The target is an ATP-binding protein from Pseudomonas aeruginosa, and the sequence used here may represent a single domain of it. The site consists mainly of loops, bordered by a short stretch of strand and a few helical residues, and it mixes nonpolar side chains with polar and charged ones. The binder is a 121-residue nanobody, numbered sequentially along its chain rather than by an antibody convention. All structures and outcomes come from computational prediction, and none has been measured in an assay.

Target sequence: ELLTSFRLSLDEPSLEAALGNAVAEFGERGEVTIELDNRLQHVPLSPNEEIHVLQIVREALSNVVRHSQAQRAWVRLSSQANGQVSIAVEDDGVGFDPQQNRSGHYGLTIMQERGQTLGSQLRFEARAPHGTRVLFSFVPTALQPSAAKEPTP

Starting nanobody: QVQLQESGGGLVQAGGSLRLSCAASGRTISSFVMGWYRQAPGKERELVATISPSGYAIYADSVRGRFTIARDNAKNTVYLQMNSLNPEDTAVYYCNAVGKKPRPGTLEDYWGQGTQVTVSS

Predicted complex (target, then binder):
């Protein structure tokens, strides 16, 4: 049932395509110049991991458009030698305030819960001289040592 | 126009505590994102902490768990409580305010003159 929901939820053929569509959608909606810097290559994310990443990025971009007064934003994905995947959404706006209205708490809570499902906590960093960076990092399940495989050199 | 004046800096022994204050004048700070930055000699200015109008705080990793930023809008003042200080915290600390201008899509920011914090070993 949950696996079936994932297949029904993701309309694009890949996470990269889904992220590109999200960037275009939010950039038009908010009149914000959004750059996608996707440096993930051949990273084995599970379908559930892809959905959580996409939804965290979409919620972060929604906050940029609705609350930040940013002129520019960046979505950055990268991986490290240890297999860790990092995703960042950064903007040059006023900064993050989850209580700009009372419903803003729900978006933050949902992002934090999705991060926990990935085995990570979302972090919020302030950008100098202004703006916010939402960052989360995790090791894809396929690359975790608990899979009883020896690490490749 | 917002004017920011830091105070509370000084010399303190490693492991000690200091509380910095940033008093604002000219306008109320209730709608501003307030922040503390620091600059050690020969280094670039770096973020320490910010606090949103509603009180949501963000900290640099190097100070998380040791420093606390707080705002008191009634006194038009922002504070930085610094605990468990070590020599790497030695720097000039600057108060910063970022706000929205009436013209959409533009921001204004203001800086104080700085207050010296020196942590001796």
């Amino acid at each position: 049932e949950l696996l079936t929901s994932f297949r029904l939820s993701l309309d694009e053929p890949s996470l990269e395509a889904a992220l590109g569509n999200a960037v275009a959608e939010f950039g038009e909606r908010g009149e914000v110049t959004i750059e996608l810097d996707n440096r993930l290559q051949h990273v084995p994310l599970s379908p559930n991991e892809e959905i959580h990443v996409l939804q965290i990025v979409r919620e972060a971009l929604s906050n940029v458009v609705r609350h930040s007064q940013a002129q520019r934003a960046w979505v950055r994905l990268s991986s490290q030698a240890n297999g860790q995947v990092s995703i960042a959404v950064e903007d040059d706006g006023v900064g993050f305030d989850p209580q700009q209205n009372r419903s803003g708490h729900y978006g933050l809570t949902i992002m934090q819960e999705r991060g926990q499902t990935l085995g990570s906590q979302l972090r919020f960093e302030a950008r100098a001289p202004h703006g916010t960076r939402v960052l989360f990092s995790f090791v894809p399940t396929a690359l975790q040592p608990s899979a009883a495989k020896e690490p490749t050199p | 126009q917002v004017q920011l004046q830091e105070s509370g800096g000084g010399l303190v022994q490693a492991g000690g505590s200091l509380r910095l204050s940033c008093a604002a004048s000219g306008r109320t700070i209730s709608s501003f994102v307030m922040g503390w930055y620091r600059q050690a000699p020969g280094k670039e200015r770096e973020l320490v902490a910010t606090i949103s109008p509603s009180g949501y705080a963000i900290y640099a990793d190097s100070v998380r768990g040791r420093f606390t930023i707080a705002r008191d809008n009634a006194k038009n003042t922002v504070y930085l409580q610094m605990n468990s200080l070590n020599p790497e915290d030695t720097a000039v600390y600057y108060c910063n305010a970022v706000g929205k201008k009436p013209r959409p899509g533009t921001l204004e920011d203001y800086w104080g003159q700085g207050t010296q914090v020196t942590v001796s070993s």

In the starting model, the binder's CDR2 lies against target residues Phe96 to Gln99 and the strand from Phe124 to Ala126. CDR3 meets target Gln69, Gln71, Gly93, Val94 and His130. The binder's framework also takes part, with Tyr37 against target Ala128 and Pro129, and Leu47 against target Ala126. Each step edits the current lead, initially the starting design, and is compared with it.

## Step 1: Ser52 to Lys and Lys100 to His

Binder Ser52, in CDR2, hydrogen-bonds to and rests against target Asp97, while Lys100, in CDR3, packs against target Gln69 and Val94. With Lys at 52 and His at 100, predicted affinity is lower, and both edits are dropped.

The variant cannot be placed on the target with confidence, so its contacts are unknown. Lysine could in principle pair with aspartate, but it may be too long for a space that serine fills at close range. Histidine may also lack the reach of the lysine it replaces. Either edit could be responsible.

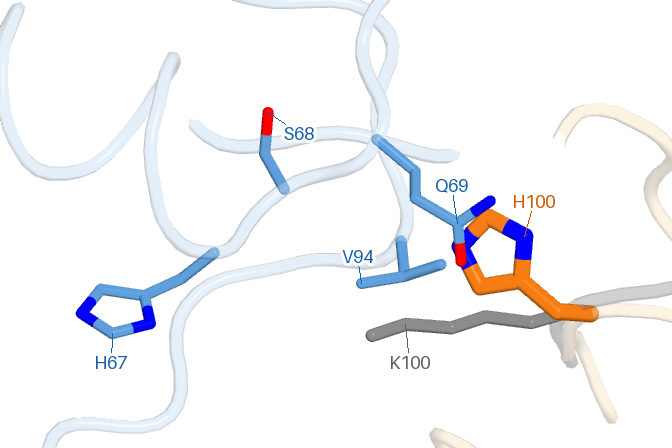
Lys100 to His is shown near target His67, Ser68, Gln69 and Val94, with the variant laid onto the earlier pose, the old side chain in gray, the new one in orange and target residues in blue. Throughout, dashed lines are the polar contacts of just the one model drawn; the discussion ignores those that don't recur across predictions.

## Step 2: Tyr56 to Thr

The ring of binder Tyr56, in CDR2, lies against target Phe96 and Pro98. The threonine variant is predicted to bind more weakly and is not kept.

No reliable pose emerges. Aromatic rings pair well with both phenylalanine and proline, and a short, branched side chain probably cannot cover the same surface.

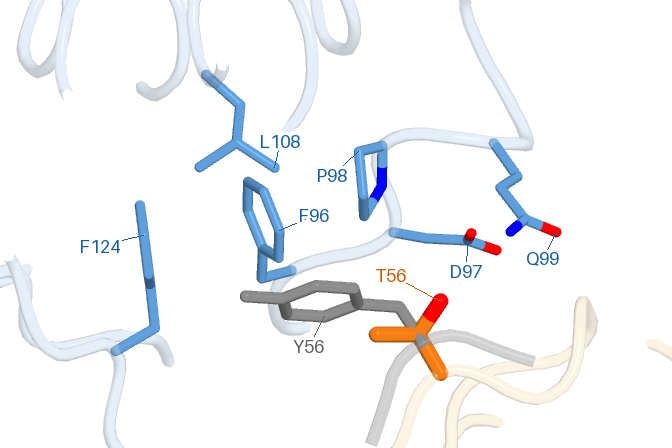
Tyr56 to Thr is shown with target Phe96, Asp97, Pro98, Gln99, Leu108 and Phe124.

## Step 3: Tyr56 to Leu

The same tyrosine, with its contacts to target Phe96 and Pro98, is now replaced by leucine. This variant underperforms in silico, so Tyr56 stays.

Its placement is again uncertain. Leucine is larger and more hydrophobic than threonine, yet neither substitutes for tyrosine. The pair of results suggests that this patch favors a broad, flat ring over nonpolar bulk alone.

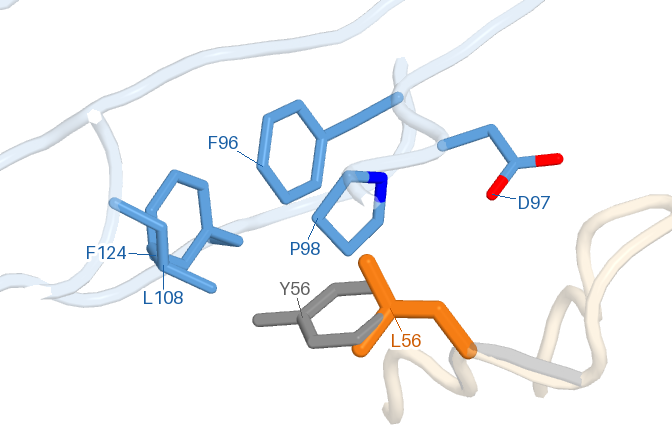
Tyr56 to Leu is shown on the earlier design's pose, with target Phe96, Asp97, Pro98, Leu108 and Phe124.

## Step 4: Ser54 to Gly and Thr106 to Ser

Binder Ser54, in CDR2, hydrogen-bonds to target Asp97 through both backbone and side chain, and it touches target Gln99. Thr106, in CDR3, only grazes target Gln69. Together, the two edits are predicted to diminish binding, and the lead is unchanged.

The model offers no dependable arrangement of the complex. Glycine removes a hydroxyl that binds Asp97 and makes the loop more flexible, which is a plausible cause, although this step cannot separate the two edits.

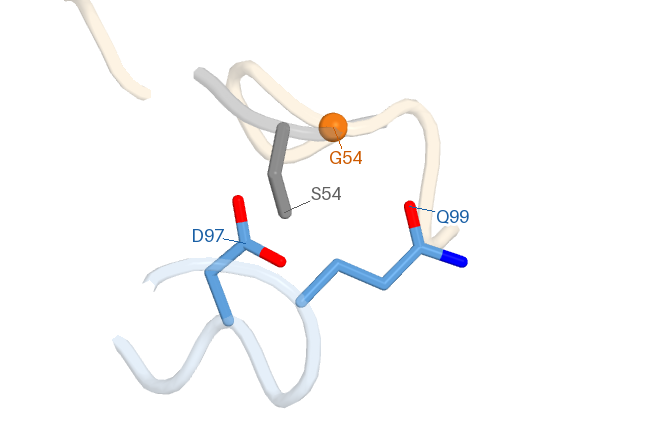
Ser54 to Gly is shown beside target Asp97 and Gln99.

## Step 5: Thr106 to Ser and Leu107 to Trp

Both edits fall in CDR3, where Thr106 makes slight contact with target Gln69 and Leu107 sits against target Gly93, Val94 and His130. The combination is predicted to be damaging and is discarded.

The resulting pose is too uncertain to interpret. Tryptophan's rigid double ring may not fit the space that leucine occupies, but it is not tested alone here.

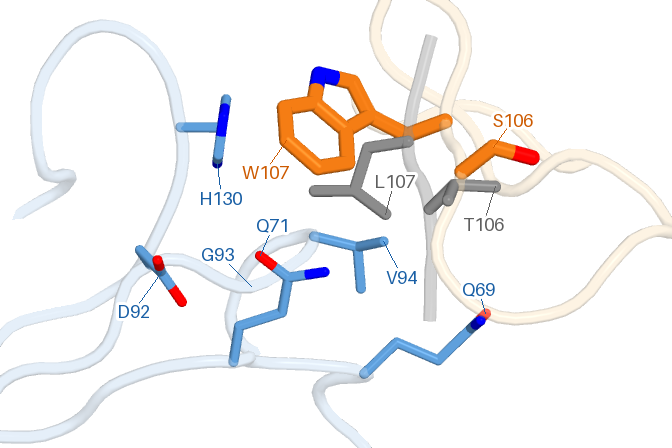
Leu107 to Trp and Thr106 to Ser are laid onto the earlier pose, with target Gln69, Gln71, Asp92, Gly93, Val94 and His130.

## Step 6: Pro53 to Asn

Binder Pro53 lies between the two CDR2 serines and only brushes target Asp97. Asparagine at this position lowers predicted affinity, so the proline is retained.

The variant has no well-defined pose, and the loss of so slight a contact hardly explains the result. Proline restricts the backbone, and it may hold Ser52 and Ser54 in position for their hydrogen bonds.

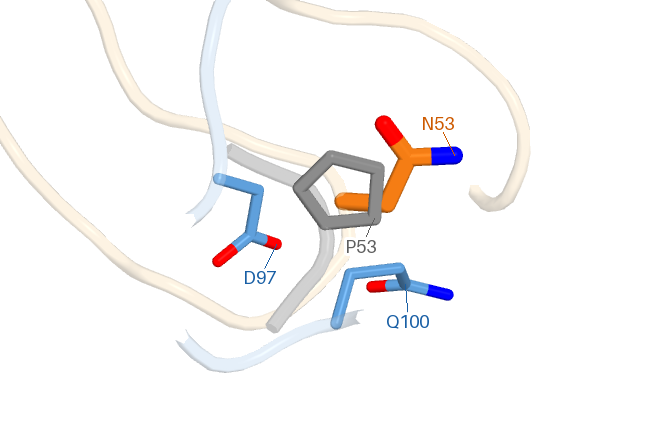
Pro53 to Asn is shown near target Asp97 and Gln100.

## Step 7: Asp109 to Ile

Binder Asp109, near the end of CDR3, has no consistent contact with the target. With isoleucine in its place, the design is predicted to bind more tightly and becomes the current lead.

Ile109 packs against target His130, which binder Val98 and Leu107 already touch. The edit probably extends this nonpolar cluster, and it may also spare the cost of holding a charged group beside the interface.

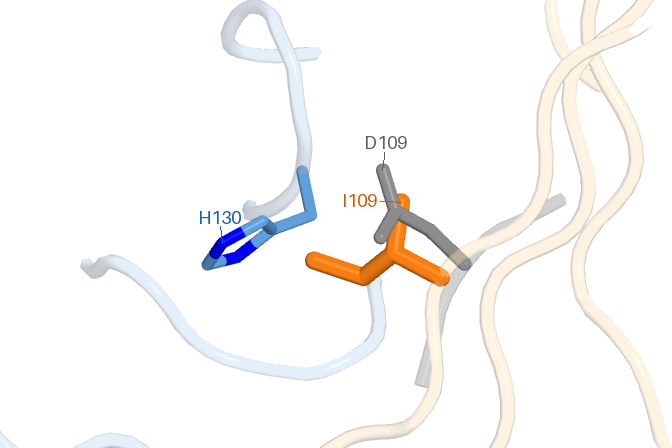
Asp109 to Ile is shown next to target His130.

## Step 8: Ile58 to Leu and Leu107 to Thr

Binder Ile58, in CDR2, lies across target Phe124, Glu125 and Ala126, while Leu107 covers target Gly93, Val94 and His130. Predicted affinity is much lower for the double variant, and neither edit is carried forward.

No trustworthy pose is obtained. Moving the branch point at position 58 could spoil the fit against the strand, and threonine at 107 offers less reach and less nonpolar surface. The share of each in the loss is unknown.

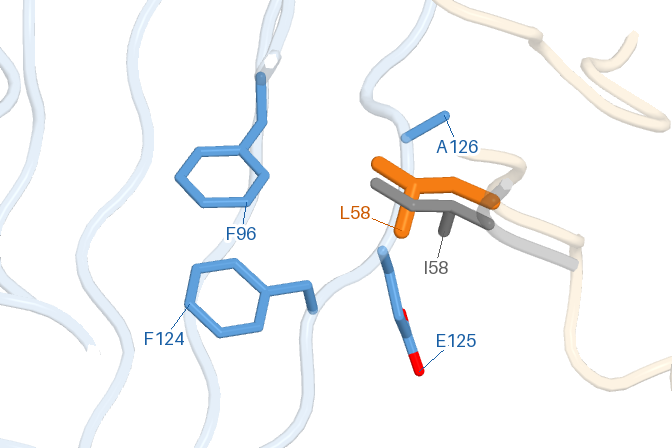
Ile58 to Leu is shown with target Phe96, Phe124, Glu125 and Ala126.

## Step 9: Val33 to Trp and Gly105 to Asn

Binder Val33, in CDR1, touches only target Val94, and Gly105, in CDR3, forms a backbone hydrogen bond to target Gln71. This pair is predicted to boost binding substantially, and both edits join Ile109 in the current lead.

Trp33 spreads over target Val94, Gly95 and Asp97 and hydrogen-bonds to the backbone of Phe96. Asn105 keeps the bond to Gln71 and adds packing against target Gln69, which also gains a bond to the backbone of binder Lys101. Tryptophan seems well suited to a loop whose glycine leaves the main chain exposed, since it offers both a flat face and a hydrogen-bond donor. Both edits add contacts, however, so the gain belongs to the pair.

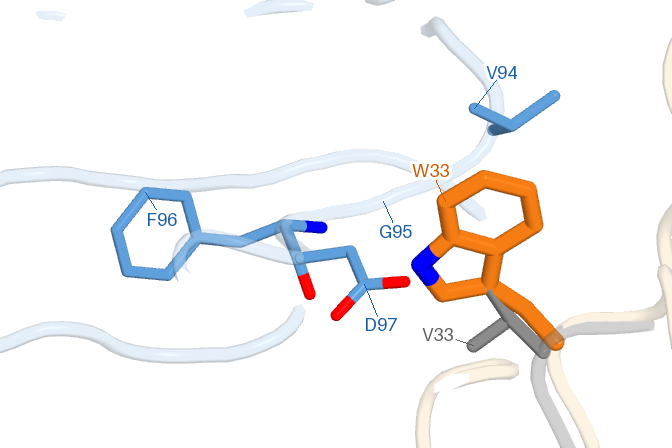
Val33 to Trp is shown against target Val94, Gly95, Phe96 and Asp97.

## Step 10: Leu107 to His

Binder Leu107, still against target Gly93, Val94 and His130, is changed alone to histidine. The edit is predicted to be tolerated but brings no clear gain, so leucine stays.

His107 keeps the Val94 and His130 contacts and adds a hydrogen bond to His130, while losing Gly93. Binder Ile109 shifts from His130 to target Pro129, and the backbone of Asn105 gains a bond to target Gln69. These gains and losses appear to cancel.

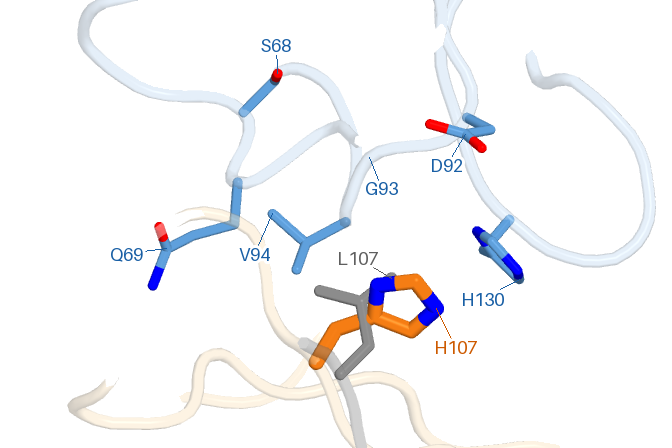
Leu107 to His is shown among target Ser68, Gln69, Asp92, Gly93, Val94 and His130.

## Step 11: Val98 to Ala

Binder Val98, in CDR3, packs against both target Val94 and His130. The alanine variant is predicted to bind more weakly and is set aside.

Ala98 scarcely reaches Val94 and loses His130, probably leaving a gap in the nonpolar cluster. Binder Asn105 gains hydrogen bonds to target Gly30 and Gln69, but these apparently do not compensate.

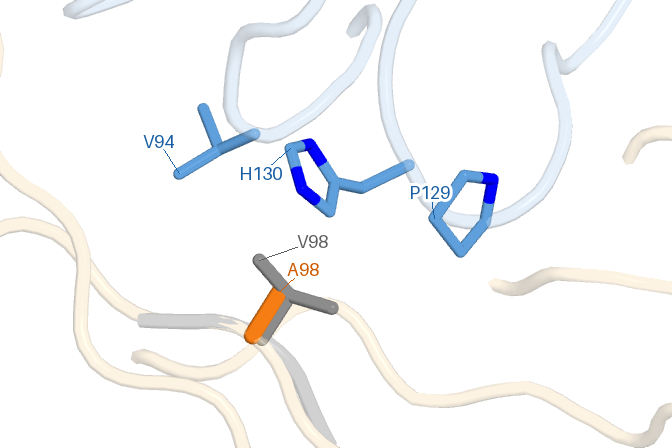
Val98 to Ala is shown with target Val94, Pro129 and His130.

## Step 12: Lys100 to Glu

In the current lead, binder Lys100 hydrogen-bonds to the backbone of target His67 and lies along target Gln69 and Val94. The charge reversal underperforms by a wide margin in silico, and lysine is retained.

Glu100 preserves the packing but loses the bond to His67, since a carboxylate cannot donate to a backbone carbonyl. Backbone bonds from binder Lys101 and Thr106 to Gln69 also disappear, although Trp33 gains a contact with target Gln100. A long, positively charged donor probably anchors this part of CDR3, a reading consistent with the histidine variant of step 1.

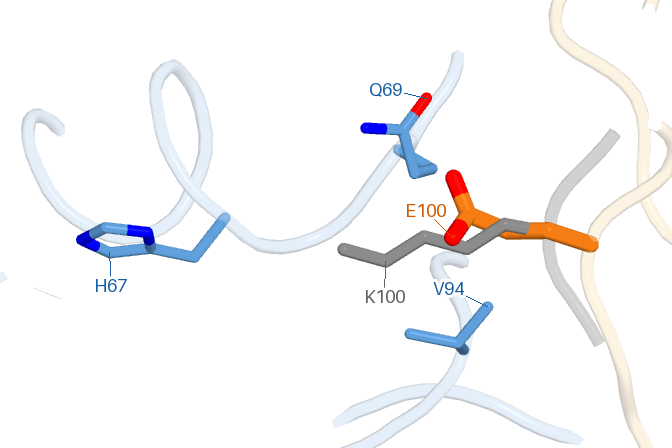
Lys100 to Glu is shown beside target His67, Gln69 and Val94.

## Step 13: Thr50 to Ser

Binder Thr50, in CDR2, rests on target Ala126. Serine at this position is predicted to diminish binding, and the lead stands.

Ser50 makes only marginal contact with Ala126. Threonine's extra methyl group probably closes the distance to a target side chain that is itself very small.

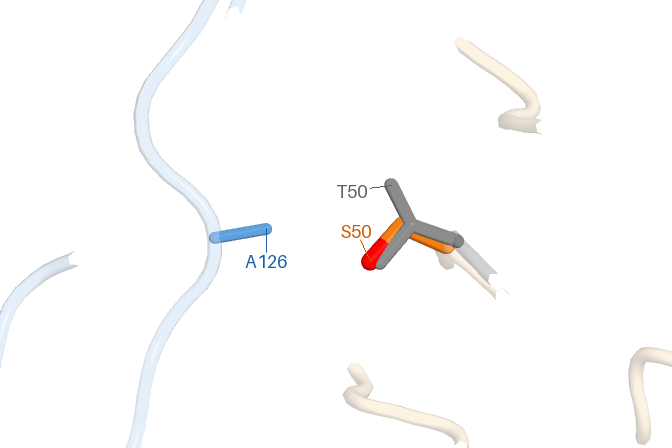
Thr50 to Ser is shown opposite target Ala126.

## Step 14: Thr106 to Ser

Binder Thr106 now forms a backbone hydrogen bond to target Gln69. Made alone, the change to serine is predicted to be advantageous, and the variant becomes the current lead.

Ser106 gives up that bond and only grazes Gln69, but its neighbors gain contacts. Asn105 hydrogen-bonds to the backbone of target Gly30 and, through its own backbone, to Gln69, while Leu107 packs against Gln69. Removing the branch may let the loop settle differently, although the same Asn105 bonds appear without a net gain in step 11. The result also suggests that the partner edits caused the losses in steps 4 and 5, with the caveat that those steps use a different background.

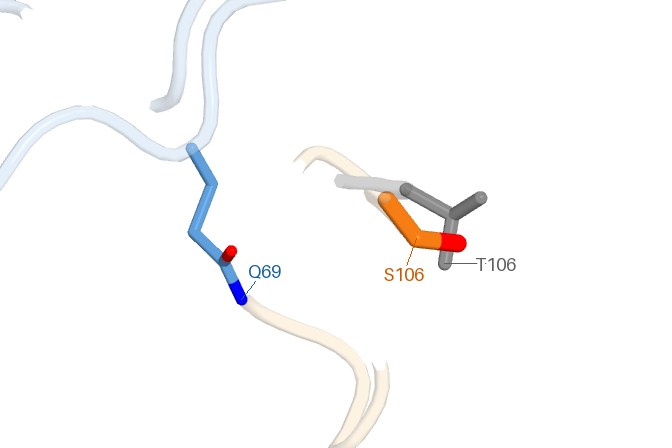
Thr106 to Ser is shown next to target Gln69.

## Step 15: Ser31 to Thr and Pro102 to Ser

Neither binder Ser31, in CDR1, nor Pro102, in CDR3, touches the target consistently. Predicted affinity is essentially unchanged by the two edits, and they are not adopted.

The new residues also stay clear of the target, which likely explains the neutral result. Hydrogen bonds from binder Asn96 to target Pro129 and from binder Arg103 to target Gln69 are lost without evident cost.

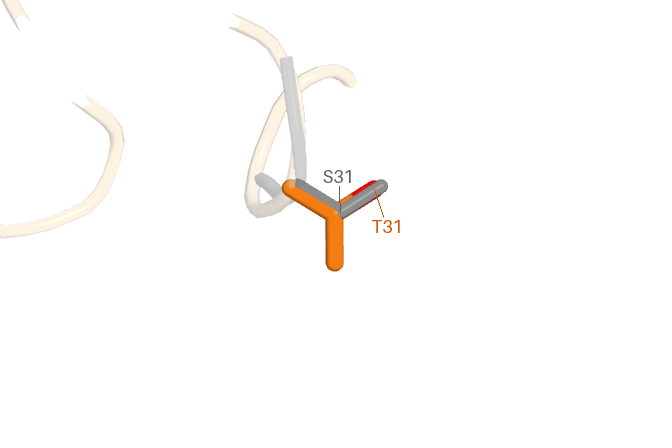
Ser31 to Thr is shown with no target residue close enough to be drawn.

## Step 16: Leu107 to Met

Binder Leu107 now lies against target Gln69, Gly93 and His130. The methionine variant performs about the same in silico, so the lead keeps leucine.

Met107 retains Gly93 and His130 and trades Gln69 for Val94, while binder Pro53 moves into closer contact with target Asp97. Together with the histidine result, this suggests that position 107 accepts several medium-sized side chains.

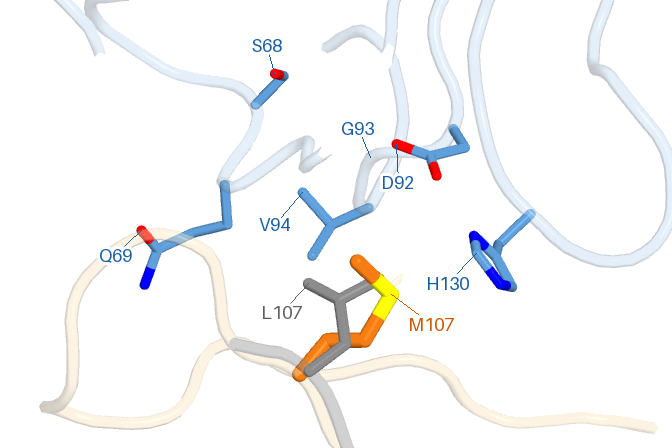
Leu107 to Met is shown among target Ser68, Gln69, Asp92, Gly93, Val94 and His130.

## What the predictions favor

The best design is the lead from step 14, which carries Val33 to Trp, Gly105 to Asn, Thr106 to Ser and Asp109 to Ile. It is predicted to bind much more tightly than the starting nanobody, and its interface is modelled with confidence.

Final nanobody: QVQLQESGGGLVQAGGSLRLSCAASGRTISSFWMGWYRQAPGKERELVATISPSGYAIYADSVRGRFTIARDNAKNTVYLQMNSLNPEDTAVYYCNAVGKKPRPNSLEIYWGQGTQVTVSS

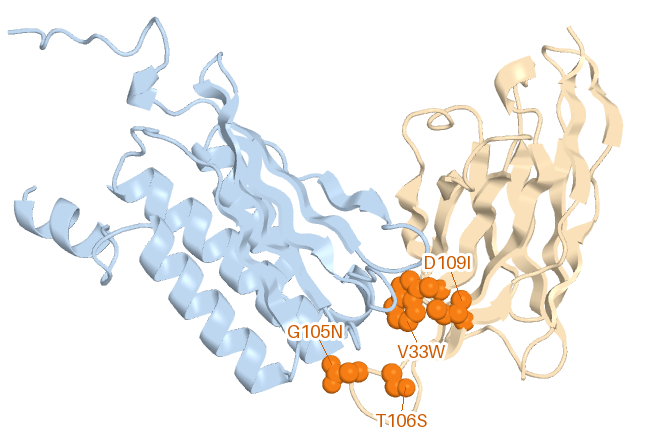
The final complex is shown with the target in pale blue, the binder in pale orange and the side chains that differ from the start as orange spheres.

Around target Val94 to Pro98, the predictions favor aromatic side chains: Tyr at binder position 56 and Trp at 33, the latter tested only together with Asn105. Target Asp97 is met by two small hydroxyls, Ser52 and Ser54, with Pro53 between them. Against the target strand, the favored design keeps the branched side chains of Thr50 and Ile58. Around target His130, the predictions favor Val98, Ile109 and a medium-sized residue at 107, where Leu, Met and His are comparable. Near target His67 and Gln69, they favor the long, positive Lys100 and a loop carrying Asn105 and Ser106.

The edits to avoid, on these predictions, are a negative charge at binder position 100, replacement of the ring at 56 with Thr or Leu, Asn in place of Pro53, and shorter side chains at 50 or 98. Lys52, Gly54, Leu58, His100 and Trp or Thr at 107 also warrant caution, though each appears only in a disfavored pair.